Client: A glutamate near the N-terminus is the only charged side chain in this site on reactive intermediate/imine deaminase from Actinomycetes. I want to understand what suits that glutamate and its neighbours.

The target sequence is: MEKLTSNELPRPAGPYSHVVVANGFAFTAGFGPHDPVTGELPDGIEAQTEAVIRNVERALAAVNLDLSSVVKVTAHLADLADFAAYNRVYERMFPAPYPVRTTVGSQLSGFLVEIDVVAALPQ

The starting nanobody is: DVQLVESGGGLVQPGGSLRLSCAASGRTFSLRSYGWFRQAPGKEREFVVAINAKGKTKDAVSLEGRFTISRDNAKNTVYLQINSLRPEDTAVYYCASRFGNDLEIFDEDESWNYWGQGTLVTVSS

Here is the predicted structure of the unmutated complex.
């Protein structure tokens, strides 16, 4: 089991790792839409969804994986009324065939969307 | 969960060549970076050469290109080819592994997570 942080991601806001590799999988932290250098948030759900997925991509890249390796997605929206707009960006950025997904409404601290993923290692 | 086992060390003549092997366990081989370090008697461990998961390499400048790293994803094995051996190349050679592709920090011992037990190369004088 290996627990990793990456300088290419937003600094952890608490005591957690960006990626954990265990038992044939890579598990990511939940990422908000924060810019990895400035910490700034883009405006609106579509820009924030793209920024979140880019942070997920950066986490996967730390272990040389990409979105095509993702098997499970957990998404949290501050407001489920945003589902259609979030889903439009998600469909554009994730390659088919798609991973399993759960999307739920959640109280989020100052942003509109948070995503974590599980990816499968090759073999 | 990565174990690294070096082999191929031994006694060699000056000017000769030697290939060391590092067998890596686990299912992350193709996703990792690998490096070779060495420690001569009475000296600190020093960086020799490394290769990232994308195939890019970094060499220690002082070794003048005599040391070549390669990897074989089918065999989960990393190699060190040593040419034009000199008595000062006598050392224990260690294989190391990490995630990450940033060549800039590969010469720092503390940046590597997994280490083998080493294999001794002795170059006769």
């Amino acid at each position: 089991m290996e627990k990793l942080t990456s300088n290419e991601l937003p600094r952890p806001a608490g005591p957690y790792s960006h990626v954990v590799v265990a038992n044939g999988f890579a598990f990511t932290a939940g990422f908000g839409p924060h810019d990895p250098v400035t910490g700034e948030l883009p405006d609106g759900i579509e820009a924030q969804t793209e920024a979140v997925i880019r942070n997920v991509e950066r986490a996967l890249a730390a272990v040389n994986l990409d979105l095509s390796s993702v098997v499970k997605v957990t998404a949290h929206l501050a407001d489920l009324a945003d589902f259609a707009a979030y889903n439009r960006v998600y469909e554009r950025m994730f390659p088919a065939p798609y991973p399993v997904r759960t999307t739920v409404g959640s109280q989020l601290s100052g942003f509109l969307v948070e995503i974590d993923v599980v990816a499968a290692l090759p073999q | 969960d990565v174990q690294l086992v070096e082999s191929g060390g031994g006694l060699v003549q000056p000017g000769g060549s030697l290939r060391l092997s590092c067998a890596a366990s686990g299912r992350t081989f193709s996703l990792r970076s690998y490096g070779w370090f060495r420690q001569a008697p009475g000296k600190e461990r020093e960086f020799v050469v490394a290769i990232n998961a994308k195939g890019k390499t970094k060499d220690a400048v002082s070794l003048e290109g005599r040391f070549t790293i390669s990897r074989d994803n089918a065999k989960n094995t990393v190699y060190l080819q040593i040419n034009s051996l000199r008595p000062e190349d006598t050392a224990v050679y260690y294989c190391a592994s990490r995630f990450g592709n940033d060549l800039e920090i590969f010469d720092e011992d503390e940046s590597w997570n997994y280490w083998g037990q080493g294999t001794l190369v002795t170059v006769s004088s």

Consultant: Every structure and outcome here is computed, and none is measured. Numbering runs sequentially along each chain, without an antibody scheme. Each round starts from the best design so far, and only improvements are carried forward.

Client: The binder's N101, in CDR3, hydrogen-bonds to target N64. Is N101Y predicted to bind better, worse or the same as the starting design?

Consultant: Far worse. The binder no longer has a reliable modelled position. Tyrosine may be too bulky to make asparagine's short-range hydrogen bond.

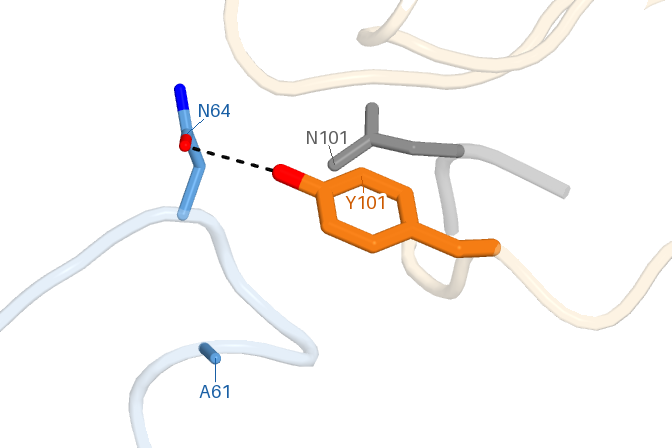
N101Y is shown with the old side chain gray, the new one orange, and target A61 and N64 blue. These views use one predicted model apiece and draw its polar contacts as dashes; the text goes by what most predictions agree on, which may be fewer bonds.

Client: Binder Y114, also in CDR3, rests against target E2. Tell me plainly whether Y114F helps or harms predicted binding.

Consultant: Neither, really, so tyrosine stays. Phenylalanine lies against E2 too, which suggests the hydroxyl adds little.

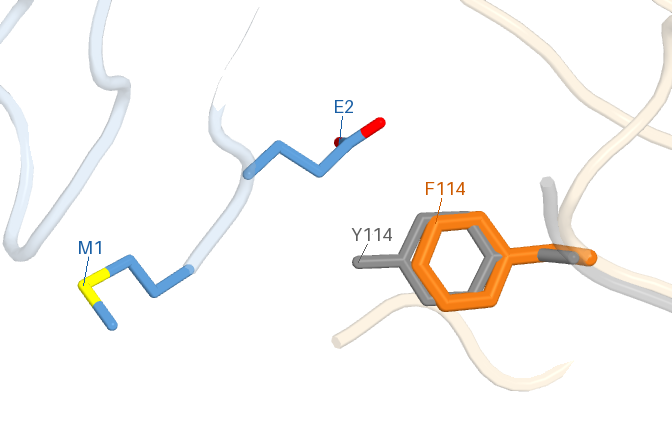
Y114F is shown beside target M1 and E2.

Client: Binder R32, in CDR1, forms a salt bridge with target E2, while F99, in CDR3, sits against target E2, L4, V21 and V63. Is R32D+F99W expected to enhance or reduce affinity?

Consultant: It is expected to reduce it sharply, and no convincing complex emerges. Aspartate could repel E2, and tryptophan could crowd the hydrophobic patch, but this round cannot separate the two effects.

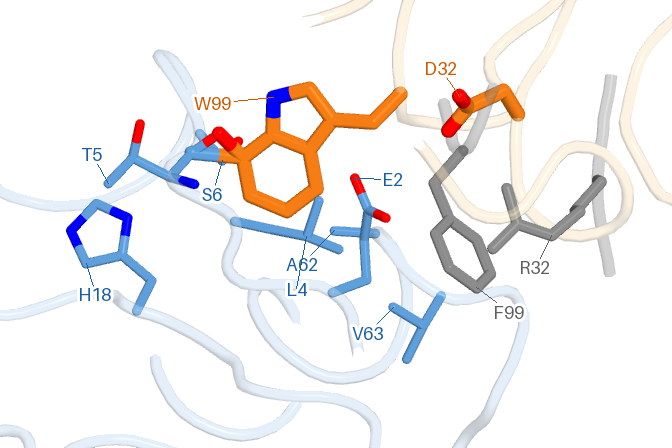
R32D+F99W is shown with target residues including E2, L4 and V63.

Client: Does N101S, replacing the binder asparagine that bonds to target N64, leave predicted binding intact?

Consultant: No, it impairs it. Serine keeps no stable contact with the target. Although polar, it is probably too short to reach N64.

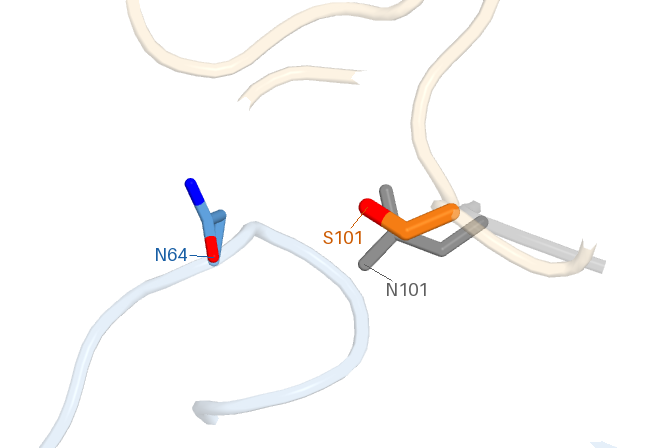
N101S is shown near target N64.

Client: F99V removes the binder's ring from target E2, L4, V21 and V63. Does it reduce affinity?

Consultant: No, predicted affinity seems steady, and phenylalanine stays. Valine touches the same residues, and its backbone hydrogen-bonds to E2, while some contacts shift around the binder's CDR1 and N-terminus. A smaller hydrophobic side chain apparently serves this patch about as well.

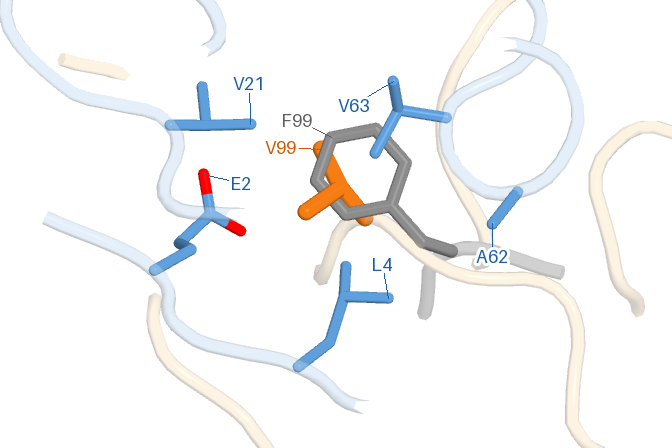
F99V is shown among target E2, L4, V21, A62 and V63.

Client: Binder L31, in CDR1, touches target N64, L65 and P122, with a backbone hydrogen bond to N64. Is L31M better, worse or the same for predicted binding?

Consultant: Better, and it becomes the best design so far. Methionine keeps those contacts. Elsewhere, binder F99 gains a backbone bond to target E2 and trades L4 for L121, binder G100 gains a backbone bond to target A62, and binder D1 loses its bond to target M1. The more flexible side chain may let the loops settle differently.

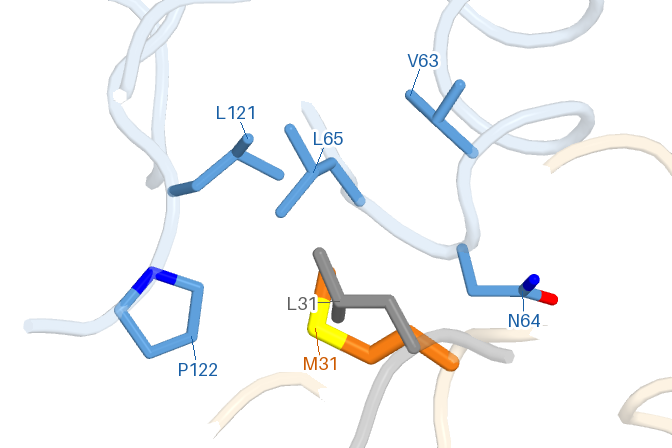
L31M is shown with target V63, N64, L65, L121 and P122.

Client: R32H replaces the binder arginine paired with target E2. Does it help or harm modelled binding?

Consultant: It harms it greatly, leaving the binder's placement uncertain. Histidine is shorter and mostly neutral, so it probably cannot sustain the salt bridge. Losing that pairing could also account for the R32D+F99W result.

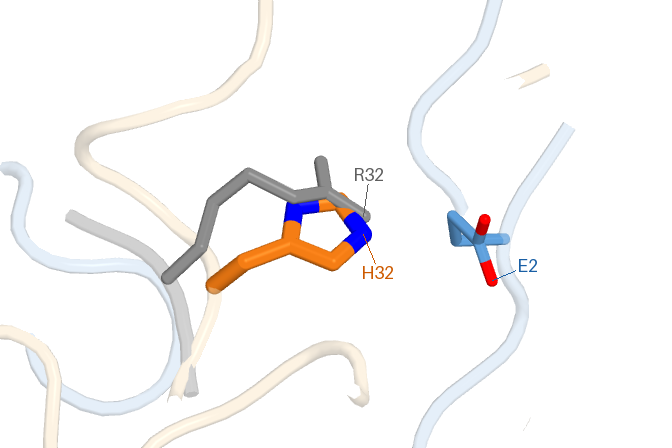
R32H is shown beside target E2.

Client: N101L puts a hydrophobic side chain where the binder hydrogen-bonds to target N64. Should I expect enhanced or reduced affinity?

Consultant: Expect it to be reduced. Leucine only grazes target A61 and A62, and binder M31 loses its backbone bond to N64 as well. Leucine is close to asparagine in size, so the missing amide is the likely cause.

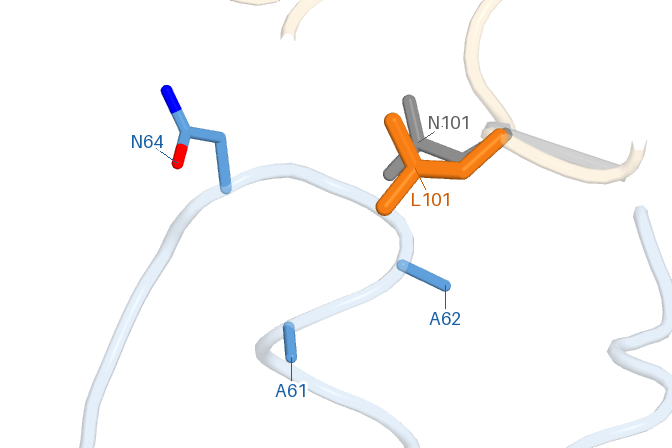
N101L is shown with target A61, A62 and N64.

Client: Binder R27, in CDR1, now touches target Q123 and bonds to its backbone, while binder N101 bonds to target N64. Does R27L+N101D leave predicted binding intact?

Consultant: No, it impairs it severely, with no dependable arrangement of the complex. Leucine's side chain cannot hydrogen-bond, and aspartate trades asparagine's donor group for a negative charge. Either or both could be responsible.

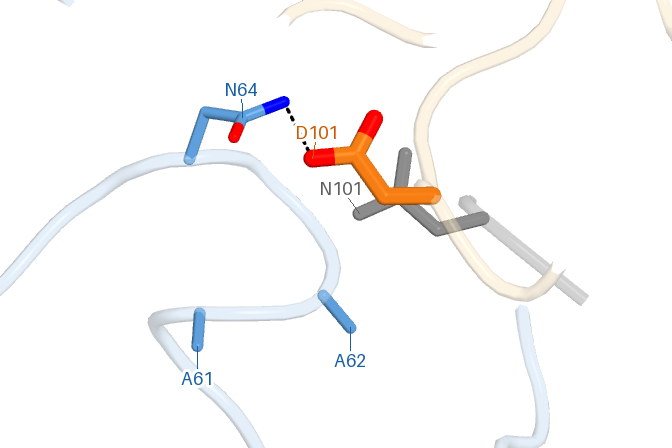
N101D is shown with target A61, A62 and N64.

Client: Binder N113, in CDR3, lies against target E2. Does N113V reduce affinity?

Consultant: No, predicted affinity seems to increase, so it joins L31M in the best design so far. Valine still touches E2, and binder F99 regains target L4. Valine may suit the nonpolar stem of the glutamate or steady the base of the loop.

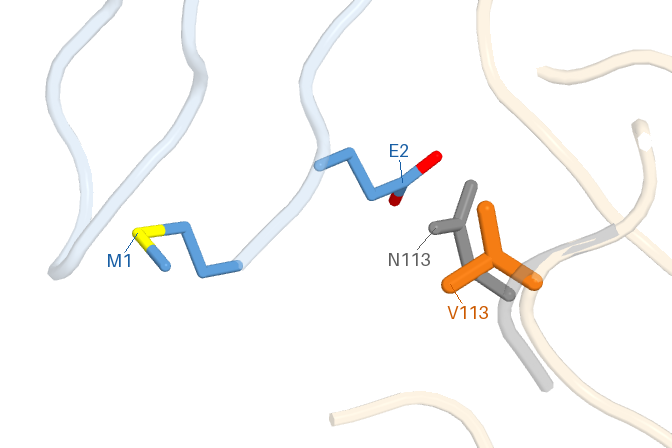
N113V is shown beside target M1 and E2.

Client: N101R offers target N64 a long, charged partner in place of the binder's asparagine. Is predicted binding better, worse or the same?

Consultant: Far worse, and the binder finds no clear resting place. Arginine can donate hydrogen bonds, so that ability alone seems insufficient. Its length or charge probably does not fit here.

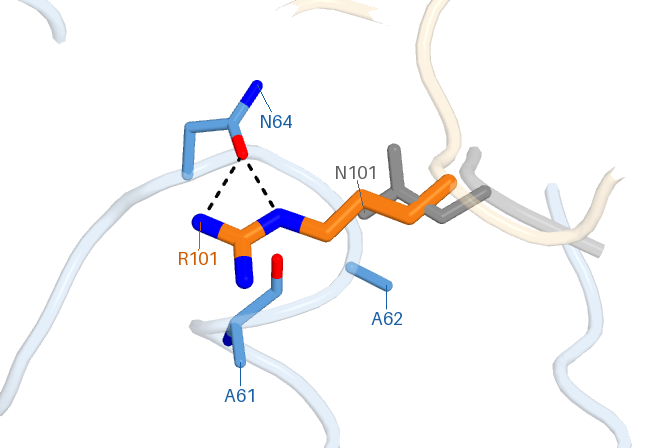
N101R is shown with target A61, A62 and N64.

Client: Binder G100, in CDR3, bonds backbone to backbone with target A62. Tell me plainly whether G100L is predicted to help or harm.

Consultant: It harms predicted binding badly. Leucine touches target L4, the A62 bond passes to binder N101, and binder I105 meets target N7. Meanwhile, binder M31 loses target N64, and binder R27 loses its bond to target Q123. Making room for a side chain appears to shift CDR3 and loosen CDR1.

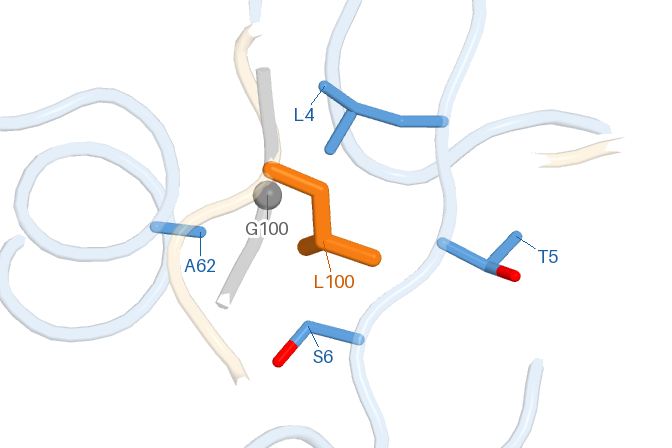
G100L is shown with target L4, T5, S6 and A62.

Client: Binder E104, in CDR3, hydrogen-bonds to target N7. Is E104T expected to be affinity-enhancing or affinity-reducing?

Consultant: Expected to be reducing. Threonine scarcely reaches N7, probably because it is shorter. Binder D102 bonds to N7's side chain instead of its backbone and loses target S6, while binder Y114 loses target E2.

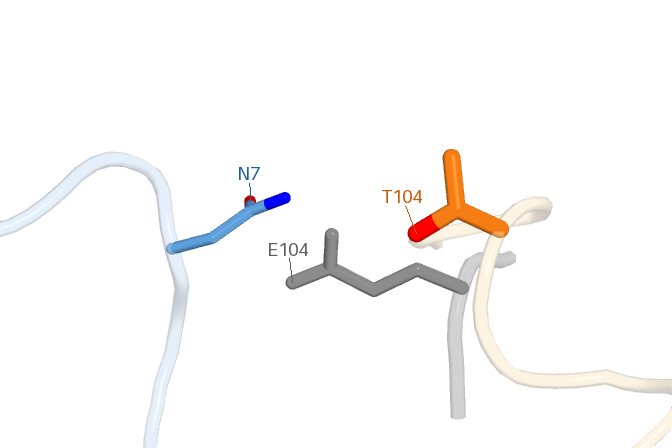
E104T is shown near target N7.

Client: Binder F99 covers target E2, L4, V21 and V63, and its backbone bonds to E2. Does F99Y leave modelled binding intact?

Consultant: Yes, essentially untouched, so phenylalanine stays. Tyrosine keeps all those contacts. Together with the valine result, this suggests the patch accepts nonpolar surfaces of several shapes.

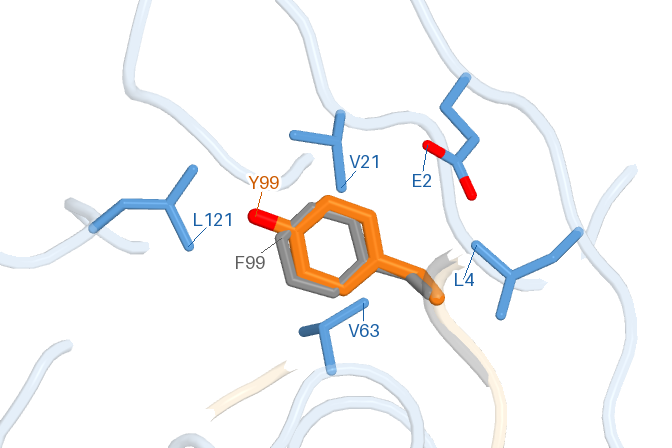
F99Y is shown among target E2, L4, V21, V63 and L121.

Client: Binder M31 touches target N64, L65, L121 and P122, with its backbone bonded to N64. Binder E108, in CDR3, has no lasting target contact. Does M31L+E108Q reduce affinity?

Consultant: No, predicted affinity seems to increase, and both changes are kept. Leucine retains the backbone bond and touches N64 and P122, while Q108 makes no consistent contact. Binder D102 loses target S6, and binder Y114 loses target E2, so the contacts do not explain the gain. Removing a negative charge might help, but E108Q is never tried alone.

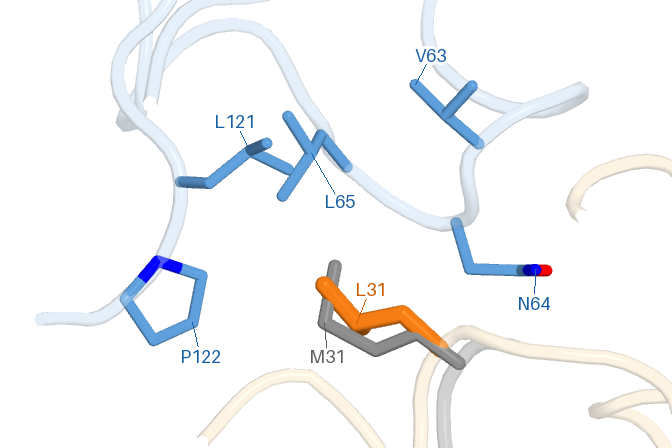
M31L is shown with target V63, N64, L65, L121 and P122.

Client: Which design is best overall?

Consultant: The one carrying E108Q+N113V, with position 31 back to its original leucine. It is predicted to bind far better than the start, and its interface is modelled with confidence.

Its sequence is: DVQLVESGGGLVQPGGSLRLSCAASGRTFSLRSYGWFRQAPGKEREFVVAINAKGKTKDAVSLEGRFTISRDNAKNTVYLQINSLRPEDTAVYYCASRFGNDLEIFDQDESWVYWGQGTLVTVSS

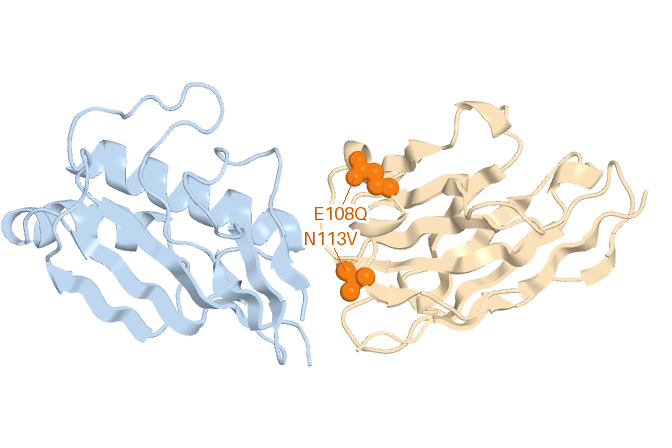
The whole final complex is shown with the target pale blue, the binder pale orange, and side chains that differ from the start as orange spheres.

Client: What does this target want from a binder?

Consultant: The predictions favor well-matched polar partners around a hydrophobic patch. On the binder, that means arginine at 32 to pair with target E2, asparagine at 101 to bond with target N64 and the backbone of A61, and glutamate at 104 to reach target N7. Glycine suits position 100, where the backbone meets target A62. Binder R27 and D102 add bonds to the backbones of target Q123 and N7, though neither is changed on its own.

The nonpolar contacts allow more freedom. Phenylalanine, tyrosine or valine at binder position 99 covers target L4, V21 and V63, and leucine or methionine at 31 fits against target N64 and P122. Beside target E2, valine is favored over asparagine at 113, while tyrosine and phenylalanine fare alike at 114. Glutamine at 108 is supported only together with M31L.

The predictions argue against giving up the binder's long positive side chain at 32, adding bulk at 100, shortening 104, or replacing the amide at 101 with something smaller, larger or hydrophobic.